Biochemist: Which surface of the target, large ribosomal subunit protein eL24, does this nanobody cover?

The target sequence is: MEKRKCSFCGVAIEQGTGKLYARKDGTVFYFCSSKCQRNLNLGRIPRKVRWTEAGRKARGKAAK

The starting nanobody is: QVQLVESGGGLVQAGGSLRLSCTASGRTSDLFNMAWFRQAPGKEREFLATVNWFYGDTYYMDSVKGRFTISRDKGKNTVYLQMDSLKPEDTAVYYCTALELSSRYTRYWGQGTQVTVSS

Here is the predicted structure of the unmutated complex.
Amino acid sequence: MEKRKCSFCGVAIEQGTGKLYARKDGTVFYFCSSKCQRNLNLGRIPRKVRWTEAGRKARGKAAK
Amino acid sequence: QVQLVESGGGLVQAGGSLRLSCTASGRTSDLFNMAWFRQAPGKEREFLATVNWFYGDTYYMDSVKGRFTISRDKGKNTVYLQMDSLKPEDTAVYYCTALELSSRYTRYWGQGTQVTVSS
């Protein structure tokens, strides 16, 4: 099974771990931890958060 | 506001392929997911597939897994649906949707594009 990435921070999630939320309306979230879920639920935007892969890319840093 | 424009629909024979495109414009920097739905006459709208806009992860409903492929090109603000091995039951209006985070999960819909698969 292909590895999935956390919808908020972008880290790879080992198969069989993490939380998947898939709804019939096309809303799909996959979280590595409760921290990422809470950040998304609070309305934080991954691109604007310093420690996410999207945030690092937005500031011109490659994912490491 | 995000505007979505679908294209690529048309008439195709069973067993054939089509590639649908959906281009987003407006405030696209905070898009989270893009997805494809379809609605056949007399049926409820059916979710097909979604792609995470930033990270590229995909999710497919079983009804289309293996036949349809969703992808995106962030440089063009475009999501694609490659549809292979088409069957007459795939005949429907196909809709592109986008989920935007900055508006607390606002979902935008395109006008739809008709796909007709003849036997």

Structural biologist: It covers a strand face bearing target L20, V28 and F29, the loop from K5 to G10, and helical residues including L40, R47 and A54. Numbering runs sequentially along each chain, without an antibody scheme. All structures and binding effects here are computed, so experiments might show something different.

Biochemist: In the first round, which direction does binding move with N52->L + Y105->G?

Structural biologist: Downward, by prediction, so the start remains the running best. Binder N52 in CDR2 only grazes target S7, while Y105 in CDR3 lies against target F29 and L40 and hydrogen-bonds to the L40 backbone. Losing that ring may matter, but the variant cannot be placed reliably, and neither substitution is isolated.

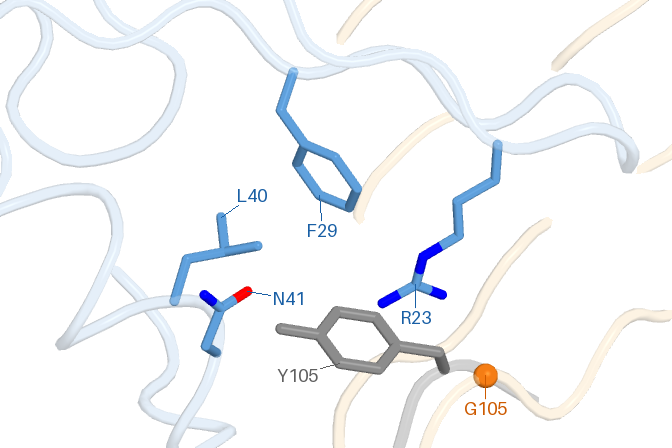
Y105->G near target F29 and L40, with the old side chain gray, the new one orange and target residues blue. Only one of the repeated predictions is pictured each time, with dashes for its possible hydrogen bonds; the discussion ignores those that don't recur across predictions.

Biochemist: Does F54->E + D57->S, both in CDR2, do anything to binding?

Structural biologist: Yes, it is predicted to strengthen it, and both carry forward. Binder E54 keeps the phenylalanine's contact with target A54 but loses R47. S57 keeps the hydrogen bond to the target K5 backbone and trades R4 for Y30, whose new partners also include the binder T58 backbone. A smaller residue at 57 may let the loop settle closer, though the credit cannot be divided.

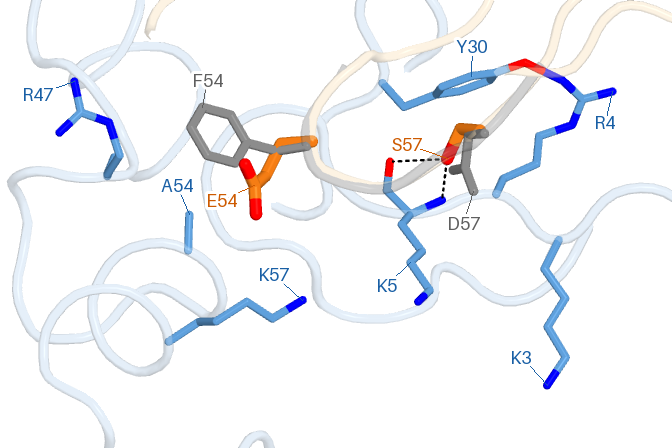
F54->E + D57->S with target R4, K5, Y30, R47 and A54.

Biochemist: Does L99->R leave affinity intact?

Structural biologist: Predicted affinity actually increases, and R99 stays. The leucine in CDR3 has no lasting partner, whereas arginine hydrogen-bonds to target T27, near acidic D25. A long, positive side chain seems to suit this polar patch, even though binder N33 loses its bond to the target V28 backbone.

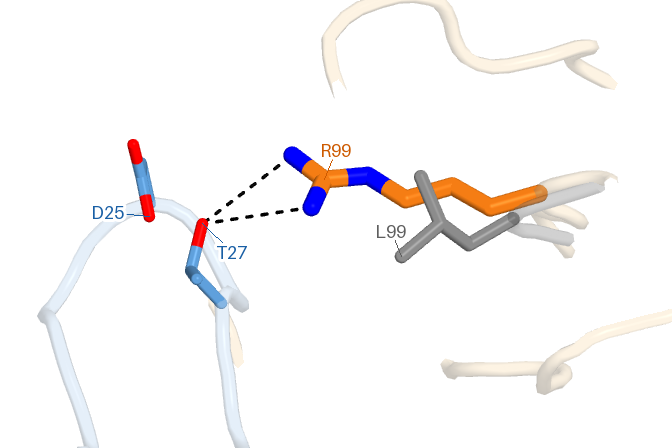
L99->R with target D25 and T27.

Biochemist: Is S102->G + Y105->L a gain, a loss or neutral?

Structural biologist: A predicted gain, and both join the running best. By now neither old CDR3 residue holds a steady contact. Binder L105 rests against target F29, a natural hydrophobic pairing, and G102 brushes target G43 and I45. Either that pairing or glycine's flexibility could be responsible.

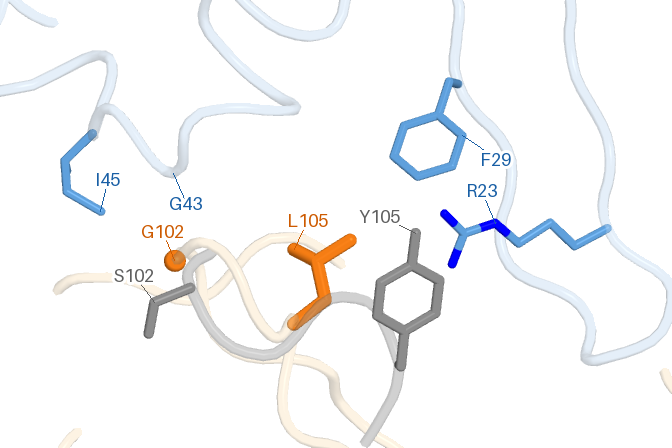
S102->G + Y105->L near target F29, G43 and I45, with the old binder laid onto the new pose.

Biochemist: Is the N52->Q version a better binder than the running best?

Structural biologist: No, they are predicted to be on par, so N52 stays. The longer glutamine goes beyond asparagine's glancing touch, lying against target S7 and hydrogen-bonding to it and to the K5 backbone. These bonds may merely replace bonds to water.

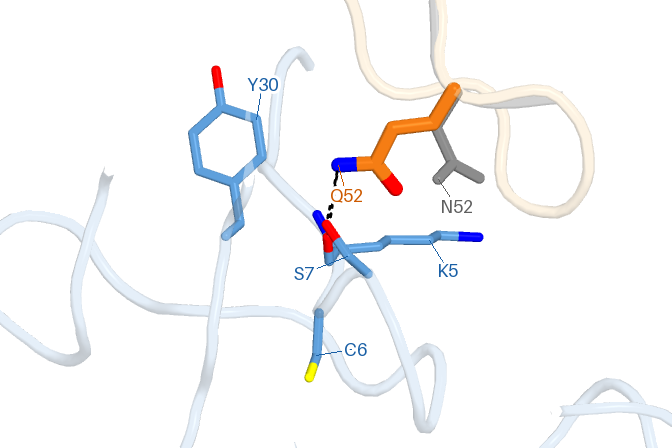
N52->Q with target K5 and S7.

Biochemist: Would Y55->F, in CDR2, be a step backward?

Structural biologist: Yes, predicted binding worsens sharply, and Y55 is retained. Phenylalanine still nestles among target K5, S7 through G10, E53 and A54. Without the hydroxyl, however, the hydrogen bonds to the target F8 and A54 backbones vanish, and binder S57 also leaves target Y30. The hydroxyl appears to anchor the ring in this pocket.

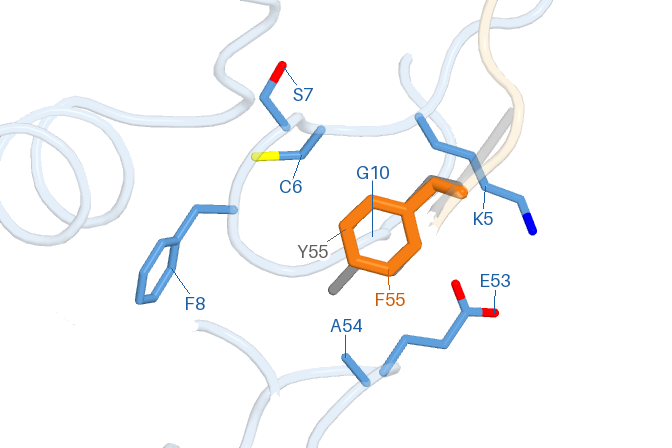
Y55->F with target K5, S7, F8, G10, E53 and A54.

Biochemist: Which way does binding move with S103->R?

Structural biologist: Upward in the model, so R103 is adopted. The CDR3 serine only skims target N41, L42 and G43, while arginine lies against L42. No salt bridge appears, so its long hydrocarbon stem may be the useful part.

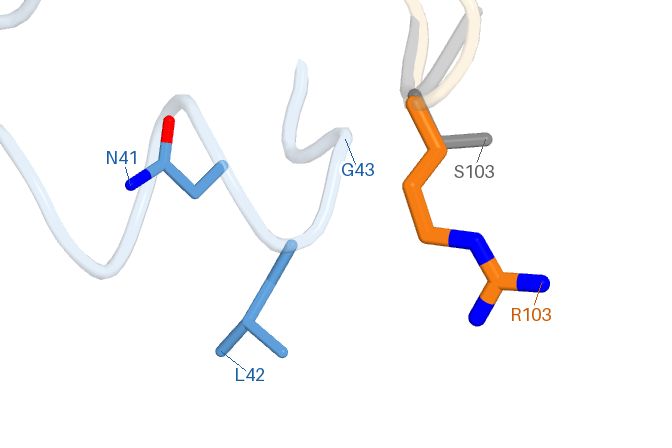
S103->R with target N41, L42 and G43.

Biochemist: Does T50->E affect binding at all?

Structural biologist: Yes, it is predicted to weaken it, and T50 remains. Both residues at this CDR2 position touch target V28. Glutamate probably pays for bringing a charge against a hydrophobic side chain with no compensating partner.

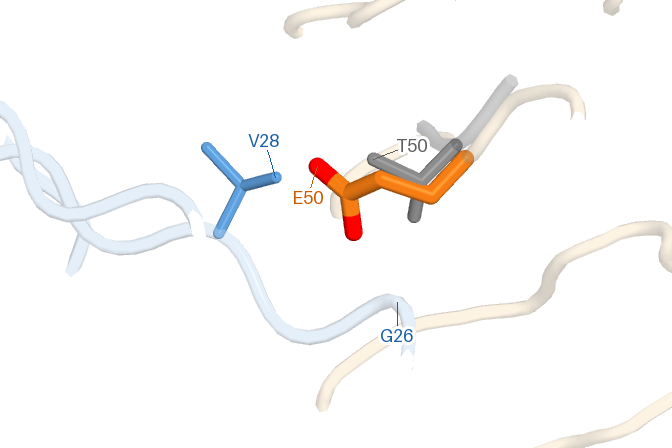
T50->E with target G26 and V28.

Biochemist: Does affinity survive S29->L + L105->R?

Structural biologist: No, predicted affinity drops steeply, and neither is kept. In CDR1, leucine loses serine's light touch on target R47. Binder R105 keeps target F29 and adds a hydrogen bond to N41. Despite a few new contacts elsewhere, binder F32 comes away from target S7, F29 and L40. That may be the real cost, but I cannot assign it to either substitution.

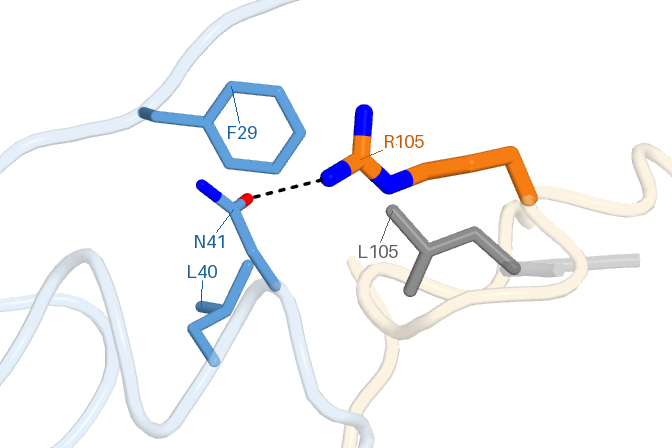
L105->R with target F29, L40 and N41.

Biochemist: How would you label R99->L + G102->T + R103->H + R104->G, all in CDR3?

Structural biologist: A large predicted loss, so the running best stands. Binder R99 at this stage lies near target R23, forms a salt bridge with D25 and hydrogen-bonds to T27; leucine merely grazes T27. T102 and H103 lose their predecessors' contacts, position 104 has none either way, and binder L101 leaves target P46. Removing two previously helpful arginines is a plausible cause, though four changes blur the blame.

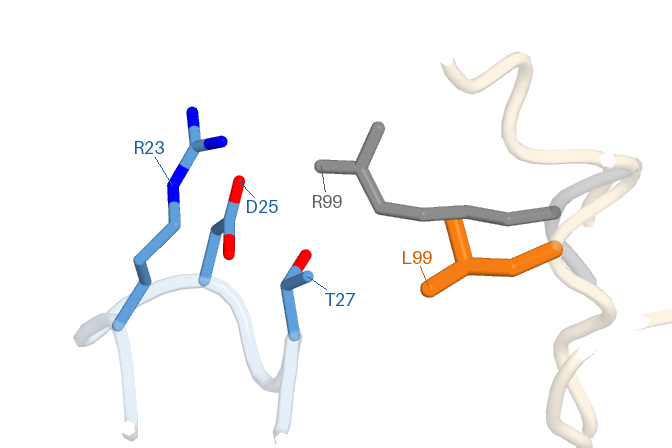
R99->L with target R23, D25 and T27.

Biochemist: Does Y59->M make a better binder than the running best?

Structural biologist: No, a poorer one by prediction, so Y59 stays. This CDR2 tyrosine spans target L20, A22 and V28, while methionine reaches only V28. The hydrophobic patch seems to need a broad ring to cover it.

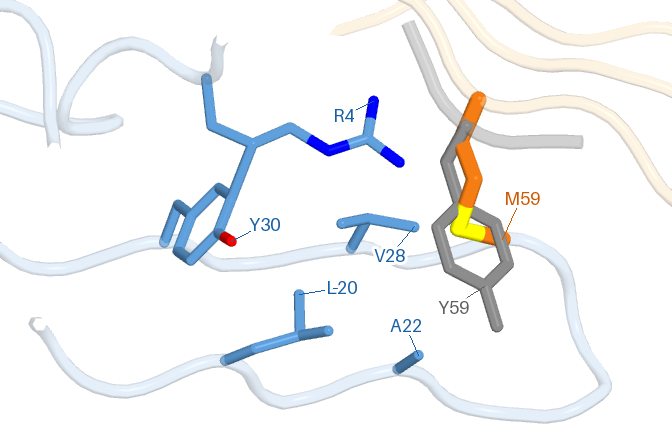
Y59->M with target L20, A22 and V28.

Biochemist: Would L101->F set the binder back?

Structural biologist: Yes, modelled binding worsens, and L101 is kept. Both CDR3 residues contact target I45 and P46, so the ring finds no new partner, and binder R99 loses its packing against target T27. Extra bulk may nudge the loop out of place.

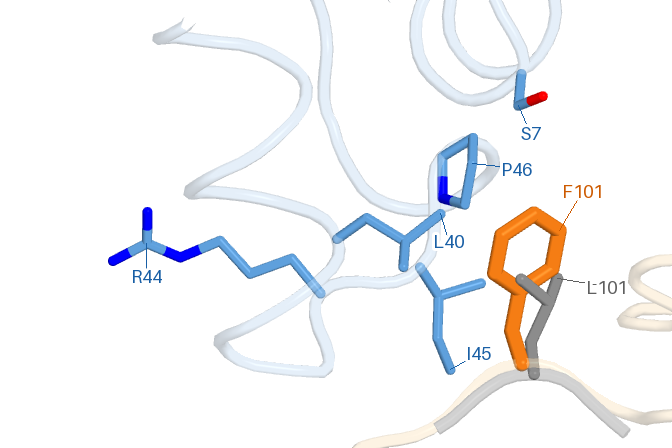
L101->F with target I45 and P46.

Biochemist: Where does binding go with S57->F + R107->Y?

Structural biologist: Far downward in the predictions, and both are discarded. Binder F57 touches target K5, S7 and Y30 but lacks serine's hydrogen bond to the K5 backbone. In CDR3, Y107 lies against target D25 and keeps the bond to its backbone, but loses arginine's bond to T27. Crowding at 57 or lost positive charge near D25 could each contribute.

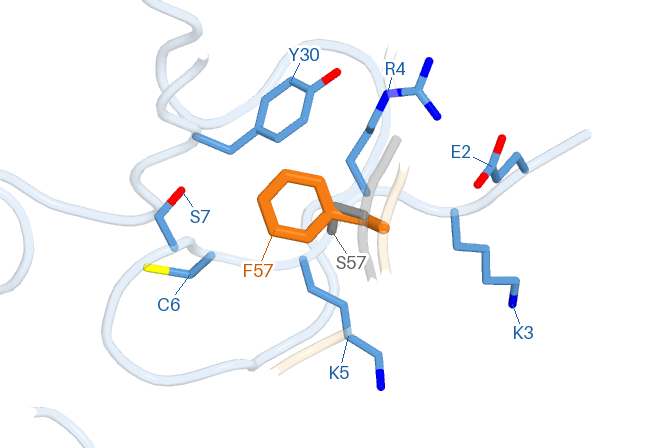
S57->F with target K5, S7 and Y30.

Biochemist: Does L31->I + N33->D + S57->G + L105->R change binding?

Structural biologist: Yes, it is predicted to strengthen it, and all four carry forward. In CDR1, position 31 stays free of the target, and 33 shifts its faint contact from target G26 and T27 to V28. G57 gives up serine's contacts and just brushes target K3 and K5. R105 keeps target F29 and adds a hydrogen bond to the L40 backbone.

Elsewhere, the binder S29 and Y55 backbones bond to target R47 and K5, and binder F47 reaches target K24. R99 loses its links to target D25 and T27 but also moves clear of like-charged R23. This looks like a collective resettling, with no single substitution to credit. L105->R also appears in the unfavorable pair with S29->L, so its companions seem to matter.

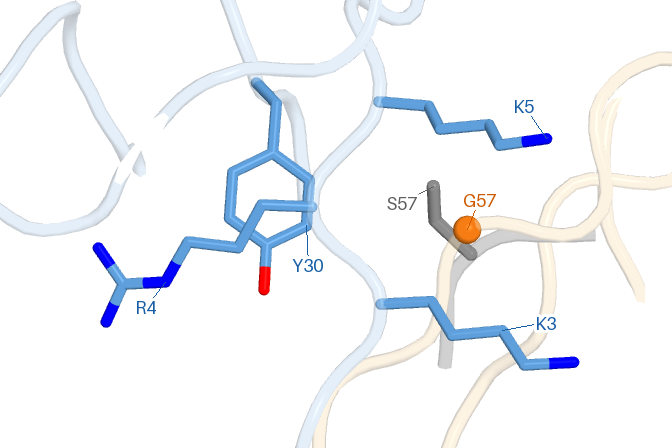
S57->G with target K3, K5 and Y30.

Biochemist: Does Y59->N + R105->V leave affinity intact?

Structural biologist: No, computed affinity falls heavily, and neither is adopted. The substitutions remove the ring covering target L20, A22 and V28 and the arginine engaging target F29 and L40. Shortening both may loosen two separate footholds, but the modelled arrangement is too uncertain to show new contacts.

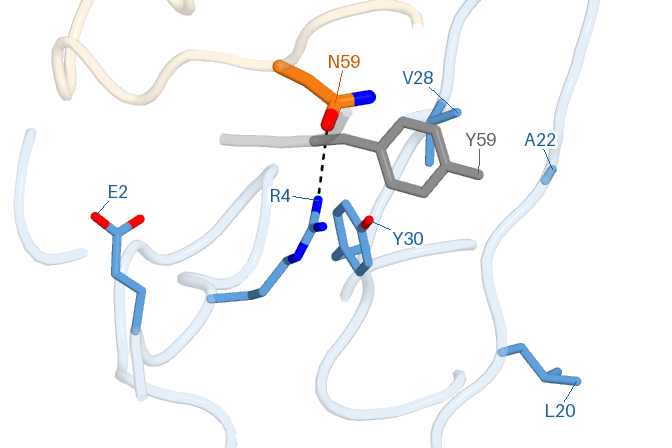
Y59->N with target L20, A22 and V28.

Biochemist: Gain, loss or neutral for Y55->I?

Structural biologist: A large predicted loss, so tyrosine stays. Isoleucine touches only target K5, S7 and G10, losing the rest of the pocket and the hydrogen bonds with K5, F8 and A54. The binder framework also loses contacts, F47 with target K24 and K65 with target E2. As with phenylalanine, hydrophobicity alone seems insufficient here.

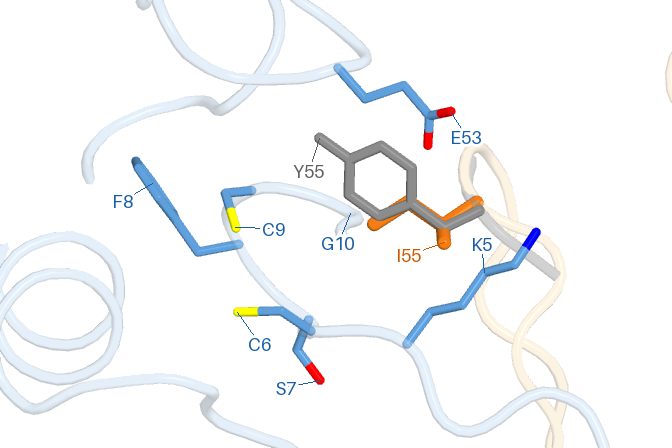
Y55->I with target K5, S7, F8, C9, G10 and E53.

Biochemist: Is the Y59->I + R103->A version better than the running best?

Structural biologist: No, it is predicted to be much poorer, and both are dropped. Binder I59 keeps target L20 and V28 but misses A22. Position 103 now only skims target N41, L42 and G43 with either side chain. Binder Y55 loses target S7, and T58 its bond to target Y30. A disturbed CDR2 would fit the methionine result, though alanine's share is unknown.

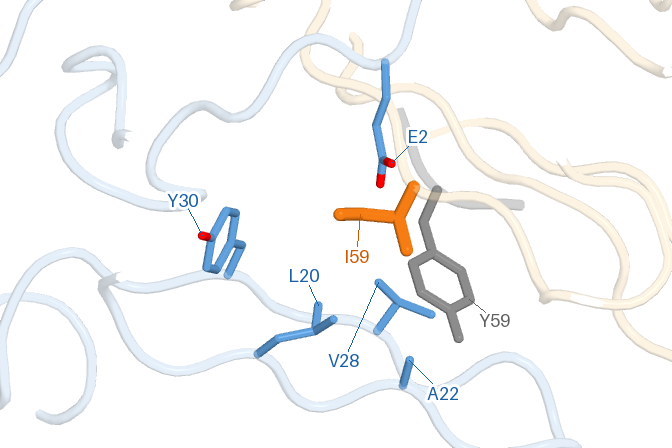
Y59->I with target L20, A22, V28 and Y30.

Biochemist: Which design is best overall?

Structural biologist: The one from round fourteen, with a confidently modelled interface and far better predicted binding than the start. It carries L31->I + N33->D + F54->E + D57->G + L99->R + S102->G + S103->R + Y105->R.

Its sequence is: QVQLVESGGGLVQAGGSLRLSCTASGRTSDIFDMAWFRQAPGKEREFLATVNWEYGGTYYMDSVKGRFTISRDKGKNTVYLQMDSLKPEDTAVYYCTARELGRRRTRYWGQGTQVTVSS

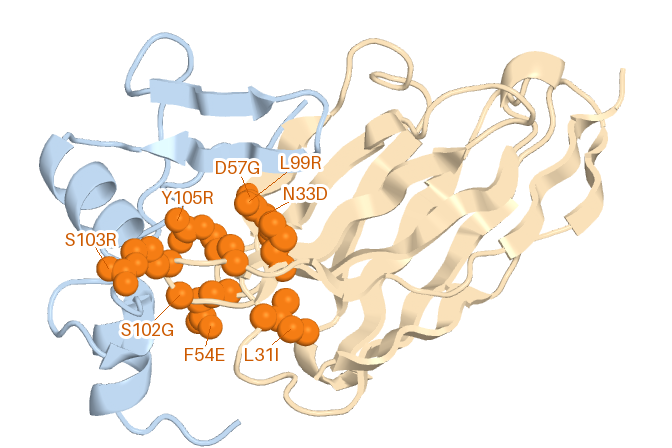
The whole final complex, with the target pale blue, the binder pale orange and side chains that differ from the start as orange spheres.

Biochemist: What does this target want from a binder?

Structural biologist: The predictions favor two CDR2 tyrosines: Y55, with its ring in the pocket around target K5 to G10 and its hydroxyl free to bond to backbone, and Y59, spread over target L20, A22 and V28. They favor small, uncharged T50 against V28 and, less certainly, a small residue at 57.

In CDR3, they favor arginine at 99, which ends up bonded to the target V28 backbone, arginine at 103 near target L42, and leucine at 101 against target I45. Position 105 accommodates leucine or, in suitable company, arginine against target F29. Binder F32 on target F29 and L40, D30 paired with target R47, and framework F47 on the strand face also support the modelled interface, though none is varied.

The predictions argue against removing the Y55 hydroxyl, replacing the Y59 ring, putting glutamate at 50, enlarging 101 to phenylalanine, or stripping several arginines from CDR3 together.